Mutations in a nanobody against a DUF2007 domain-containing protein

The target is a DUF2007 domain-containing protein from a Flavobacteriales bacterium: MNANWAIVYFSTSLHKITLVKSLLEGSEIDAIILNKQNSVYPSLNFEVNIELFVHSDNVIKAKHLIKKNQL

The starting nanobody, numbered sequentially along its chain: QVQLQESGGGLVQPGGSLRLSCAASGRLFNNDSMSWFRQAPGKEREFVAVALWSSGITFYADSVQGRFTVSRDDAKNTVYLQMNSLKPEDTAVYYCAIIRDLTVSRSSRYWGQGTQVTVSS

Predicted complex (target, then binder):
């Protein structure tokens, strides 16, 4: 990742990542999913985290929103 | 492209109920999420609820959990927010939004124009 993006959330569940992304995007925070899970061999994805990144300027607000909504 | 229109707002007494509608004029994609946000005067817009379009999974802000319910009607391309046990603190303009992933690193946000909900004696 370049220096302008920071991780703010991770989960093995794409549904949880998508919910958090929707929360952040609706609060005008761009959020990017990095999904390293293998779509060809899904059984190899056990415990592989999906990561959610925001611009470094938004890290504090993003983490606050995530905590506020008990995510 | 998609356009959103909220409706169903109004004035209601504390403890009352309202049902908001968000109608989409365009195709909804399986990976879309539909969300409700609200903004009270002098406050930042805050998250209320979200529904993932294809899975139907929903999530709610703590302040509305147990009182608000999101539902959808696929035939009408419409999402609903049922608001029960309304409190004066729920007074706000309510916005419907779609978050759509265009690529792994790019998303689009589509907003409605908002509908006013006022909870007052």
């Amino acid at each position: 990742m370049n220096a302008n993006w920071a991780i703010v959330y991770f989960s093995t569940s794409l549904h949880k990542i998508t919910l958090v992304k929707s929360l952040l995007e609706g609060s005008e925070i761009d959020a990017i999913i990095l999904n390293k899970q293998n779509s060809v061999y899904p059984s190899l994805n056990f415990e592989v985290n999906i990561e959610l990144f925001v611009h470094s300027d938004n890290v504090i607000k993003a983490k606050h929103l995530i905590k506020k909504n008990q995510l | 492209q998609v356009q959103l229109q909220e409706s169903g707002g109004g004035l209601v007494q504390p403890g009352g109920s309202l049902r908001l509608s968000c109608a989409a004029s365009g195709r909804l994609f399986n990976n879309d999420s539909m969300s409700w946000f609200r903004q009270a005067p002098g406050k930042e817009r805050e998250f209320v609820a979200v529904a993932l379009w294809s899975s139907g999974i929903t999530f709610y802000a703590d302040s509305v959990q147990g009182r608000f319910t999101v539902s959808r009607d696929d035939a009408k391309n419409t999402v609903y927010l049922q608001m029960n046990s309304l409190k004066p603190e729920d007074t706000a303009v309510y916005y419907c939004a779609i978050i759509r992933d265009l690529t792994v690193s790019r998303s689009s946000r589509y907003w409605g124009q908002g509908t006013q909900v006022t909870v007052s004696s």

All structures and changes in binding described here are computed predictions, not laboratory measurements.

Step 1. Leu52Phe and Phe59Asn both alter the nanobody's CDR2, where Leu52 rests on target His15, Thr18 and Leu19, and Phe59 on target Leu19, Asn69 and Leu71. The variant is a poorer predicted binder, so the starting design remains the baseline. No reliable pose emerges. Crowding at 52 or lost hydrophobic surface at 59 could be responsible.

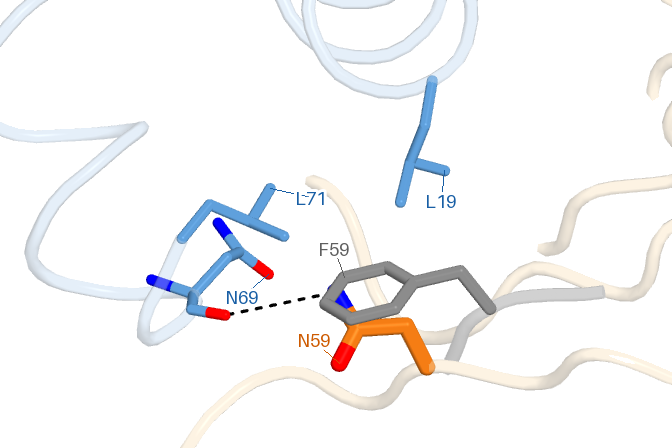
Phe59Asn near target Leu19, Asn69 and Leu71, with the old side chain gray, the new one orange and target residues blue. Each close-up shows one of several predicted models, with close polar atoms joined by dashes; the text follows the consensus of the predictions, so the two can differ.

Step 2. Leu52Ser shortens the side chain lying against target His15, Thr18 and Leu19. This gives a poorer predicted binder, with no dependable placement, and is dropped. A small polar serine probably cannot cover that face of the helix as leucine does.

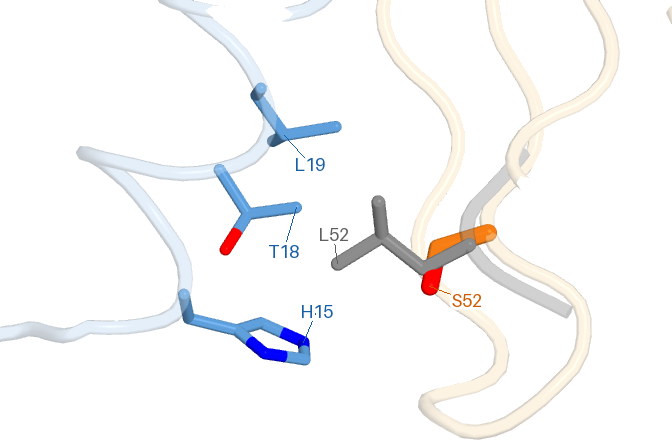
Leu52Ser beside target His15, Thr18 and Leu19.

Step 3. Ile99Val trims one carbon from a CDR3 residue that packs against target Ser22 and Glu25. The result is a poorer predicted binder, and Ile99 stays. The docking becomes uncertain, which suggests that isoleucine's extra reach helps seat the loop on the helix.

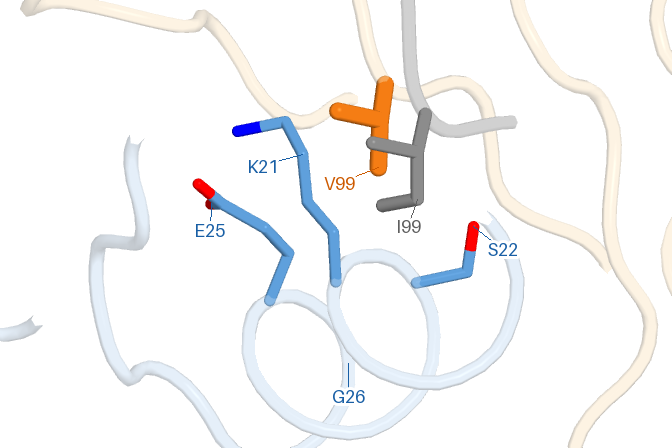
Ile99Val with target Lys21, Ser22, Glu25 and Gly26.

Step 4. Asp101Ser and Val104Asp come together in CDR3. Asp101 forms a salt bridge with target Lys21, while Val104 only grazes the target strand at Ile32 and Ile33. The pair makes a better predicted binder and becomes the baseline. Ser101 hardly reaches the lysine, but Asp104 now packs against target Ile33 and forms a backbone-to-backbone hydrogen bond with it. Pairing with the strand may outweigh the lost salt bridge, though neither mutation can be credited separately.

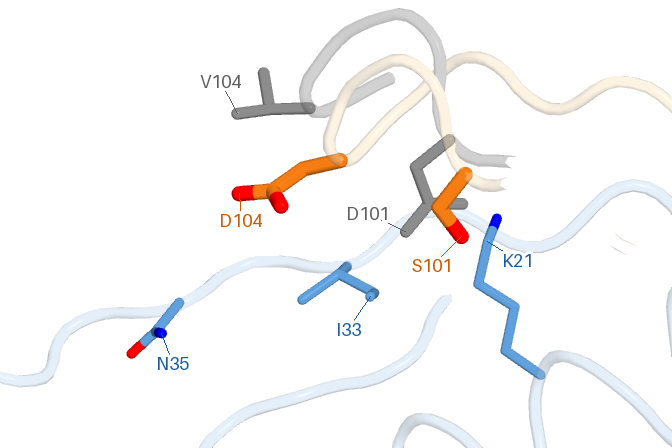
Val104Asp and Asp101Ser near target Lys21, Ile33 and Asn35.

Step 5. Ser101Thr adds a methyl group to the serine that just brushes target Lys21. The variant is a better predicted binder and takes over as the baseline. Thr101 packs against the lysine, and the nanobody's Ser107 gains packing on target Glu25. Lysine has a long hydrocarbon stem, and the methyl plausibly fills a small gap beside it.

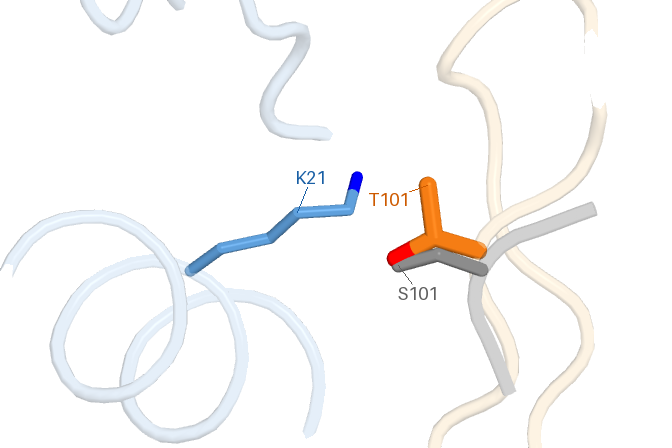
Ser101Thr next to target Lys21.

Step 6. Leu52Asn and Ile57Thr make CDR2 more polar where Leu52 covers target His15, Thr18 and Leu19 and Ile57 leans on the same histidine. This is a far poorer predicted binder, and both are discarded. Asn52 holds no consistent contact, and Thr57 only skims target His15 and Leu19. The nanobody's Val50 picks up that leucine, but its framework Glu44 and Glu46 lose their salt bridges to target Lys61 and Lys68. Weaker CDR2 packing may let the whole domain shift.

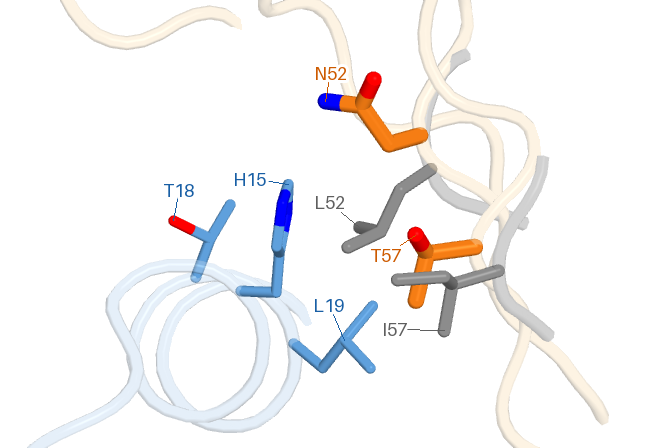
Leu52Asn and Ile57Thr facing target His15, Thr18 and Leu19.

Step 7. Arg106Pro replaces a CDR3 residue that makes only glancing contact with target Lys21. A poorer predicted binder results, so the baseline stands. Pro106 packs on target Asp30, and the nanobody's Leu102 and Ser107 gain backbone hydrogen bonds to target Lys21 and Glu25, respectively, while its Ser105 comes off target Ile32. Proline may reshape the loop unfavorably, but the contacts alone do not explain the loss.

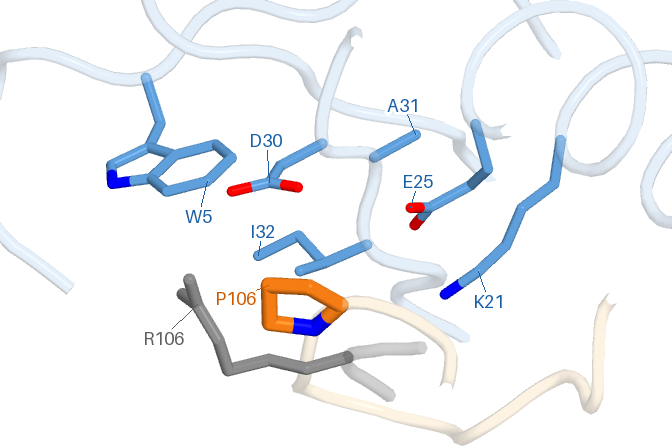
Arg106Pro among target Lys21, Glu25, Asp30 and Ile32.

Step 8. Leu52Gln puts an amide where leucine meets target His15, Thr18 and Leu19. The variant is a much poorer predicted binder and is set aside, with no credible pose. Glutamine is close to leucine in size, so bulk alone seems insufficient here.

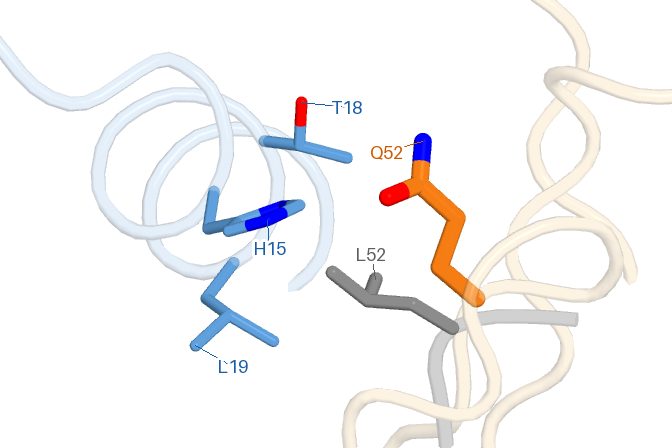
Leu52Gln against target His15, Thr18 and Leu19.

Step 9. Ile57Tyr and Arg109Tyr introduce aromatic rings in CDR2 and CDR3. Ile57 touches target His15. Arg109 forms salt bridges with target Glu25 and Asp30, packs on Glu25 and Glu28, and hydrogen bonds to the Glu25 backbone. Together the mutations yield a far poorer predicted binder, and neither is kept. The complex has no trustworthy arrangement. Losing a positive charge beside this acidic patch is a likely cause, though the ring at 57 may contribute.

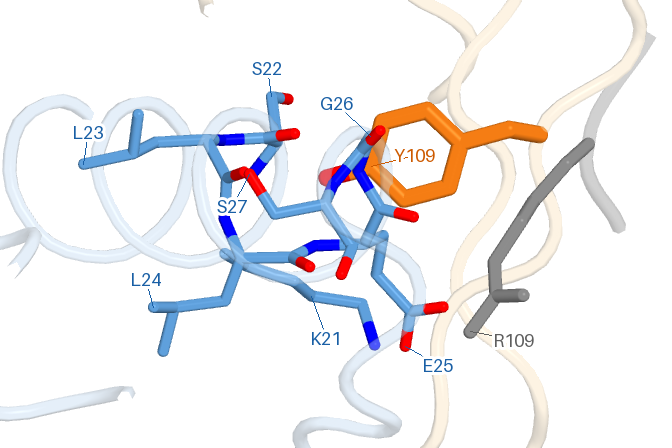
Arg109Tyr, laid onto the earlier design's pose, near target Lys21, Ser22, Glu25 and Gly26.

Step 10. Ser33Gly and Ser105Ile remove two nanobody hydroxyls. Ser33, in CDR1, hydrogen bonds to target Ser22. Ser105, in CDR3, packs on target Ile32, bonds to the backbone of target Ile33 and makes a backbone hydrogen bond to target Lys21. The variant is a much poorer predicted binder and is not retained. Its position on the target is unresolved. Neither new side chain can hydrogen bond, so either mutation could be costly.

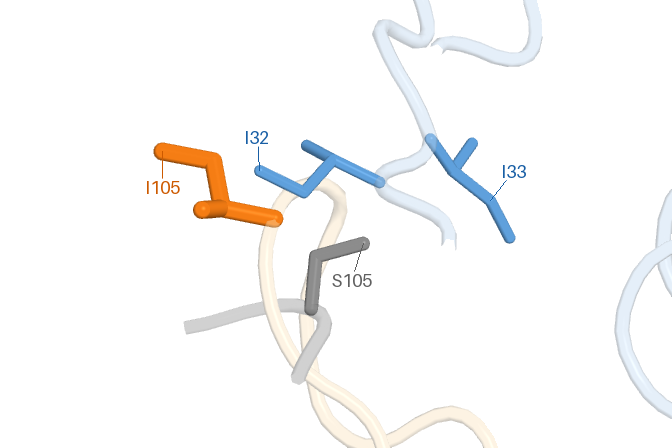
Ser105Ile beside target Ile32 and Ile33.

Step 11. Leu52Ile moves the branch point of the side chain on target His15, Thr18 and Leu19, and Thr101Leu enlarges the one on target Lys21. The combination is a far poorer predicted binder, leaving the baseline unchanged. Ile52 keeps target Thr18 and Leu19 but loses His15, while Leu101 reaches target Ile33 as well as Lys21. The nanobody's Arg45 gains a salt bridge to target Glu28, and its Ser107 stops packing on target Glu25. A shape mismatch at either mutated site may outweigh the added contacts.

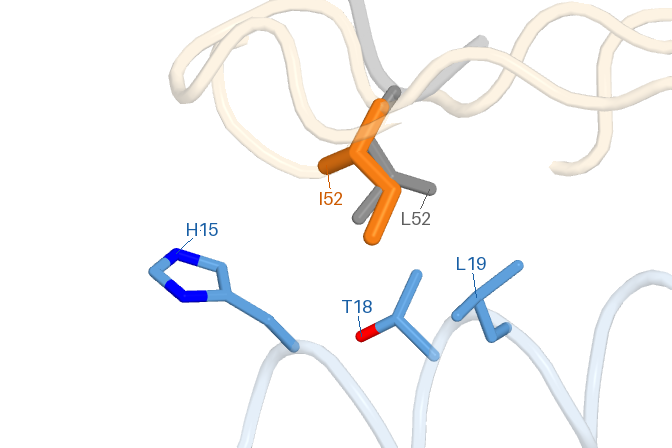
Leu52Ile with target His15, Thr18 and Leu19.

Step 12. Ile99Leu swaps isomers in the CDR3 residue against target Ser22 and Glu25. Out comes a much poorer predicted binder with no settled pose, and isoleucine is retained. Taken with valine, this suggests the site needs both isoleucine's length and its branching close to the backbone.

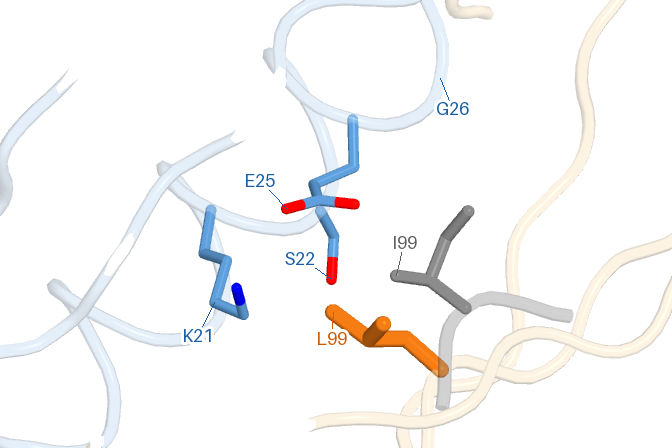
Ile99Leu near target Lys21, Ser22, Glu25 and Gly26.

Step 13. Ile57Met lengthens the CDR2 side chain touching target His15. The variant is a poorer predicted binder and is left behind. Met57 packs on target His15 and Leu19, and the nanobody's Val50 also meets that leucine, while its Ser107 loses packing on target Glu25. These contacts offer no clear explanation, although methionine's flexibility may carry a cost.

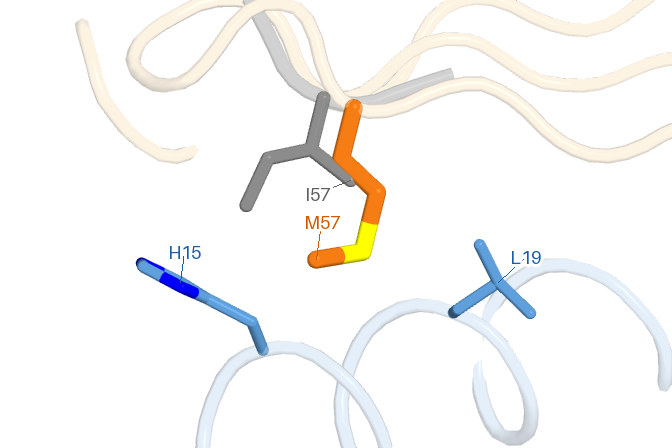
Ile57Met alongside target His15 and Leu19.

Step 14. Arg109Tyr, now alone, replaces the arginine that engages target Glu25, Glu28 and Asp30. It makes a far poorer predicted binder and is rejected, again without a reliable pose. This mutation is therefore damaging without any change at 57, probably because neutral tyrosine cannot replace the salt bridges.

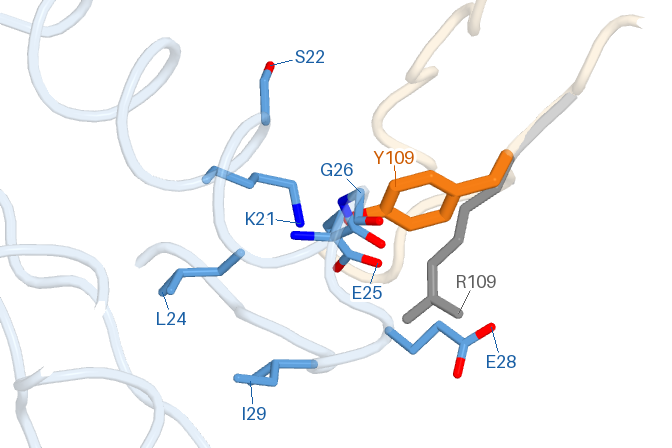
Arg109Tyr, laid onto the earlier design's pose, with target Lys21, Glu25, Gly26 and Glu28.

Step 15. Ser107Asn enlarges a CDR3 residue that hydrogen bonds to target Lys21 and Glu25 and packs against the glutamate. The variant is a much poorer predicted binder, so serine stays. No convincing docking is found. Asparagine can also hydrogen bond, but its longer amide may not fit where the hydroxyl does.

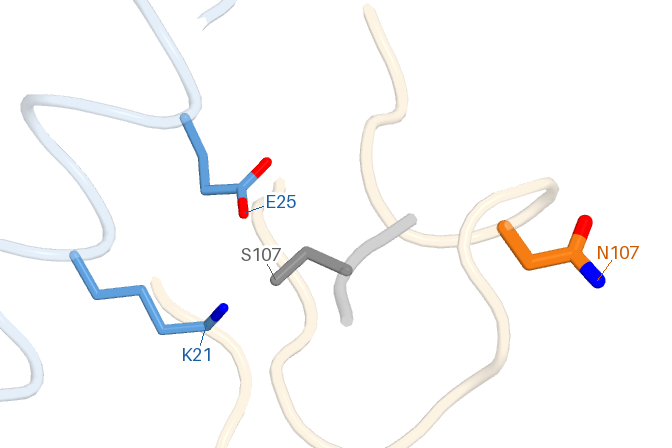
Ser107Asn, laid onto the earlier design's pose, beside target Lys21 and Glu25.

Step 16. Phe59His changes the CDR2 ring that sits against target Leu19, Asn69 and Leu71. This is a better predicted binder and becomes the baseline. His59 still packs on both leucines and now hydrogen bonds to the backbone of target Asn69, although the nanobody's Ser107 loses its packing on target Glu25. Histidine seems to suit this partly polar site by combining a flat ring with a hydrogen-bonding nitrogen.

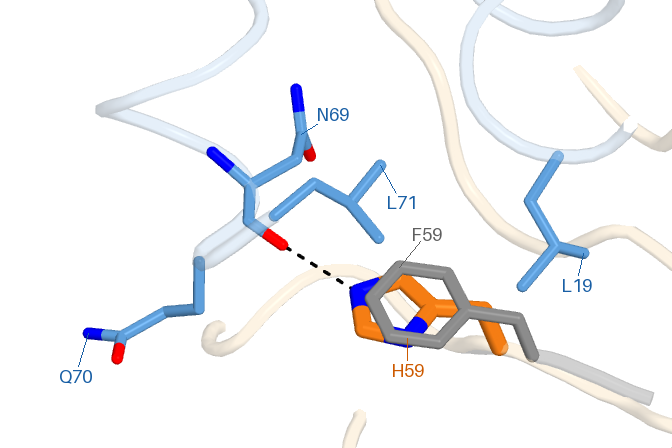
Phe59His among target Leu19, Asn69, Gln70 and Leu71.

Step 17. Thr101Tyr places a large ring where threonine rests on target Lys21. The variant is a far poorer predicted binder, and Thr101 is kept. Tyr101 still packs on the lysine and adds hydrogen bonds to the side chain and backbone of target Ser22. The contacts look favorable and do not account for the result. Accommodating the ring may strain CDR3.

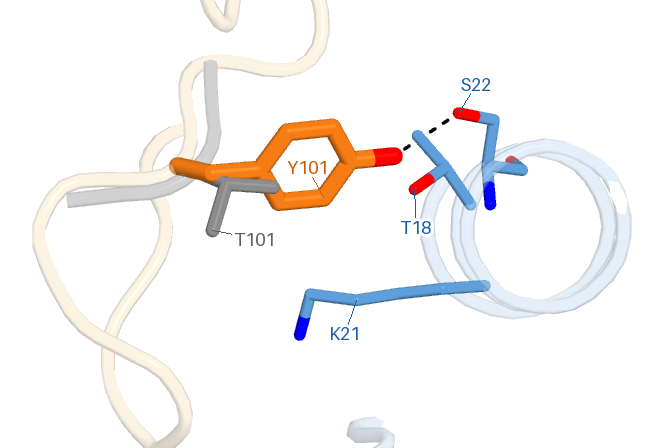
Thr101Tyr near target Thr18, Lys21 and Ser22.

Step 18. Leu52Trp brings the largest side chain to the position on target His15, Thr18 and Leu19. A much poorer predicted binder results, and the baseline holds. The pose is indeterminate, probably because the indole is too bulky to lie against the helix here.

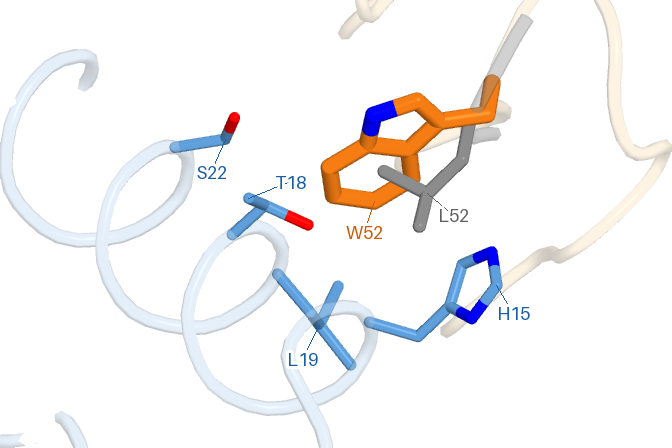
Leu52Trp with target His15, Thr18, Leu19 and Ser22.

Step 19. Leu52Ala leaves just a methyl group facing target His15, Thr18 and Leu19. The variant is a far poorer predicted binder and is not adopted. Ala52 scarcely reaches target Leu19, and the nanobody's His59 loses its contact with that residue too. Leu52 thus appears both to cover the helix and to help position the rest of CDR2.

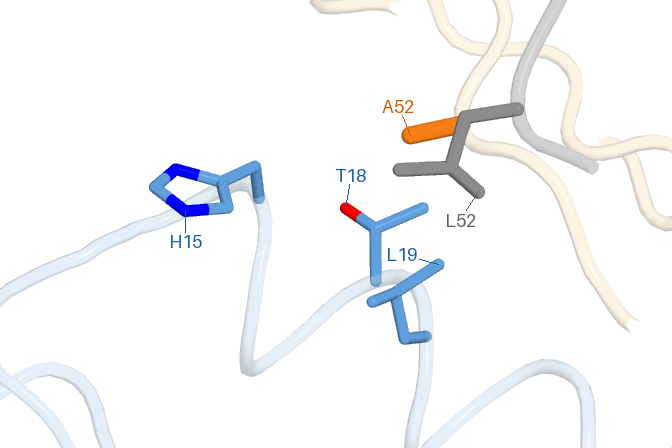
Leu52Ala opposite target His15, Thr18 and Leu19.

The best design overall comes from step 16 and carries Phe59His, Asp101Thr and Val104Asp. It is a far better predicted binder than the starting nanobody, with a moderately confident modelled interface.

Its sequence is: QVQLQESGGGLVQPGGSLRLSCAASGRLFNNDSMSWFRQAPGKEREFVAVALWSSGITHYADSVQGRFTVSRDDAKNTVYLQMNSLKPEDTAVYYCAIIRTLTDSRSSRYWGQGTQVTVSS

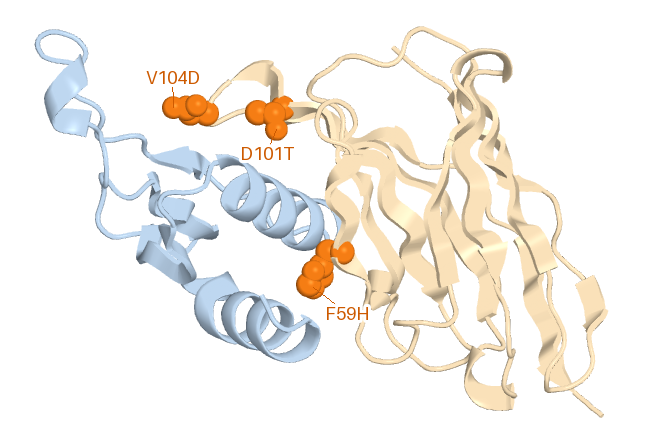
The whole final complex, with the target pale blue, the nanobody pale orange and side chains that differ from the start as orange spheres.

The predictions favor closely fitted side chains along the target helix from His15 to Gly26. In the nanobody, that means leucine at 52 and isoleucine at 57 against target His15 and Leu19, isoleucine at 99 against target Ser22 and Glu25, and a compact threonine at 101 beside target Lys21. Histidine at 59 suits the place where target Leu19 and Leu71 meet the Asn69 backbone.

Around this packing, the predictions favor arginine at 109 for target Glu25 and Asp30, and serine at 107 for target Lys21. Aspartate at 104, which pairs through its backbone with target Ile33, and the serines at 33 and 105 also belong to the best design, though none is varied alone. The framework's salt bridges to target Glu28, Lys61 and Lys68 are not tested directly.

The changes to avoid, on these predictions, are smaller, polar or bulky residues at 52, even close relatives of isoleucine at 99, methionine at 57, proline at 106, larger side chains at 101 and 107, and an uncharged ring at 109. Extra contacts alone do not make a better predicted binder against this target.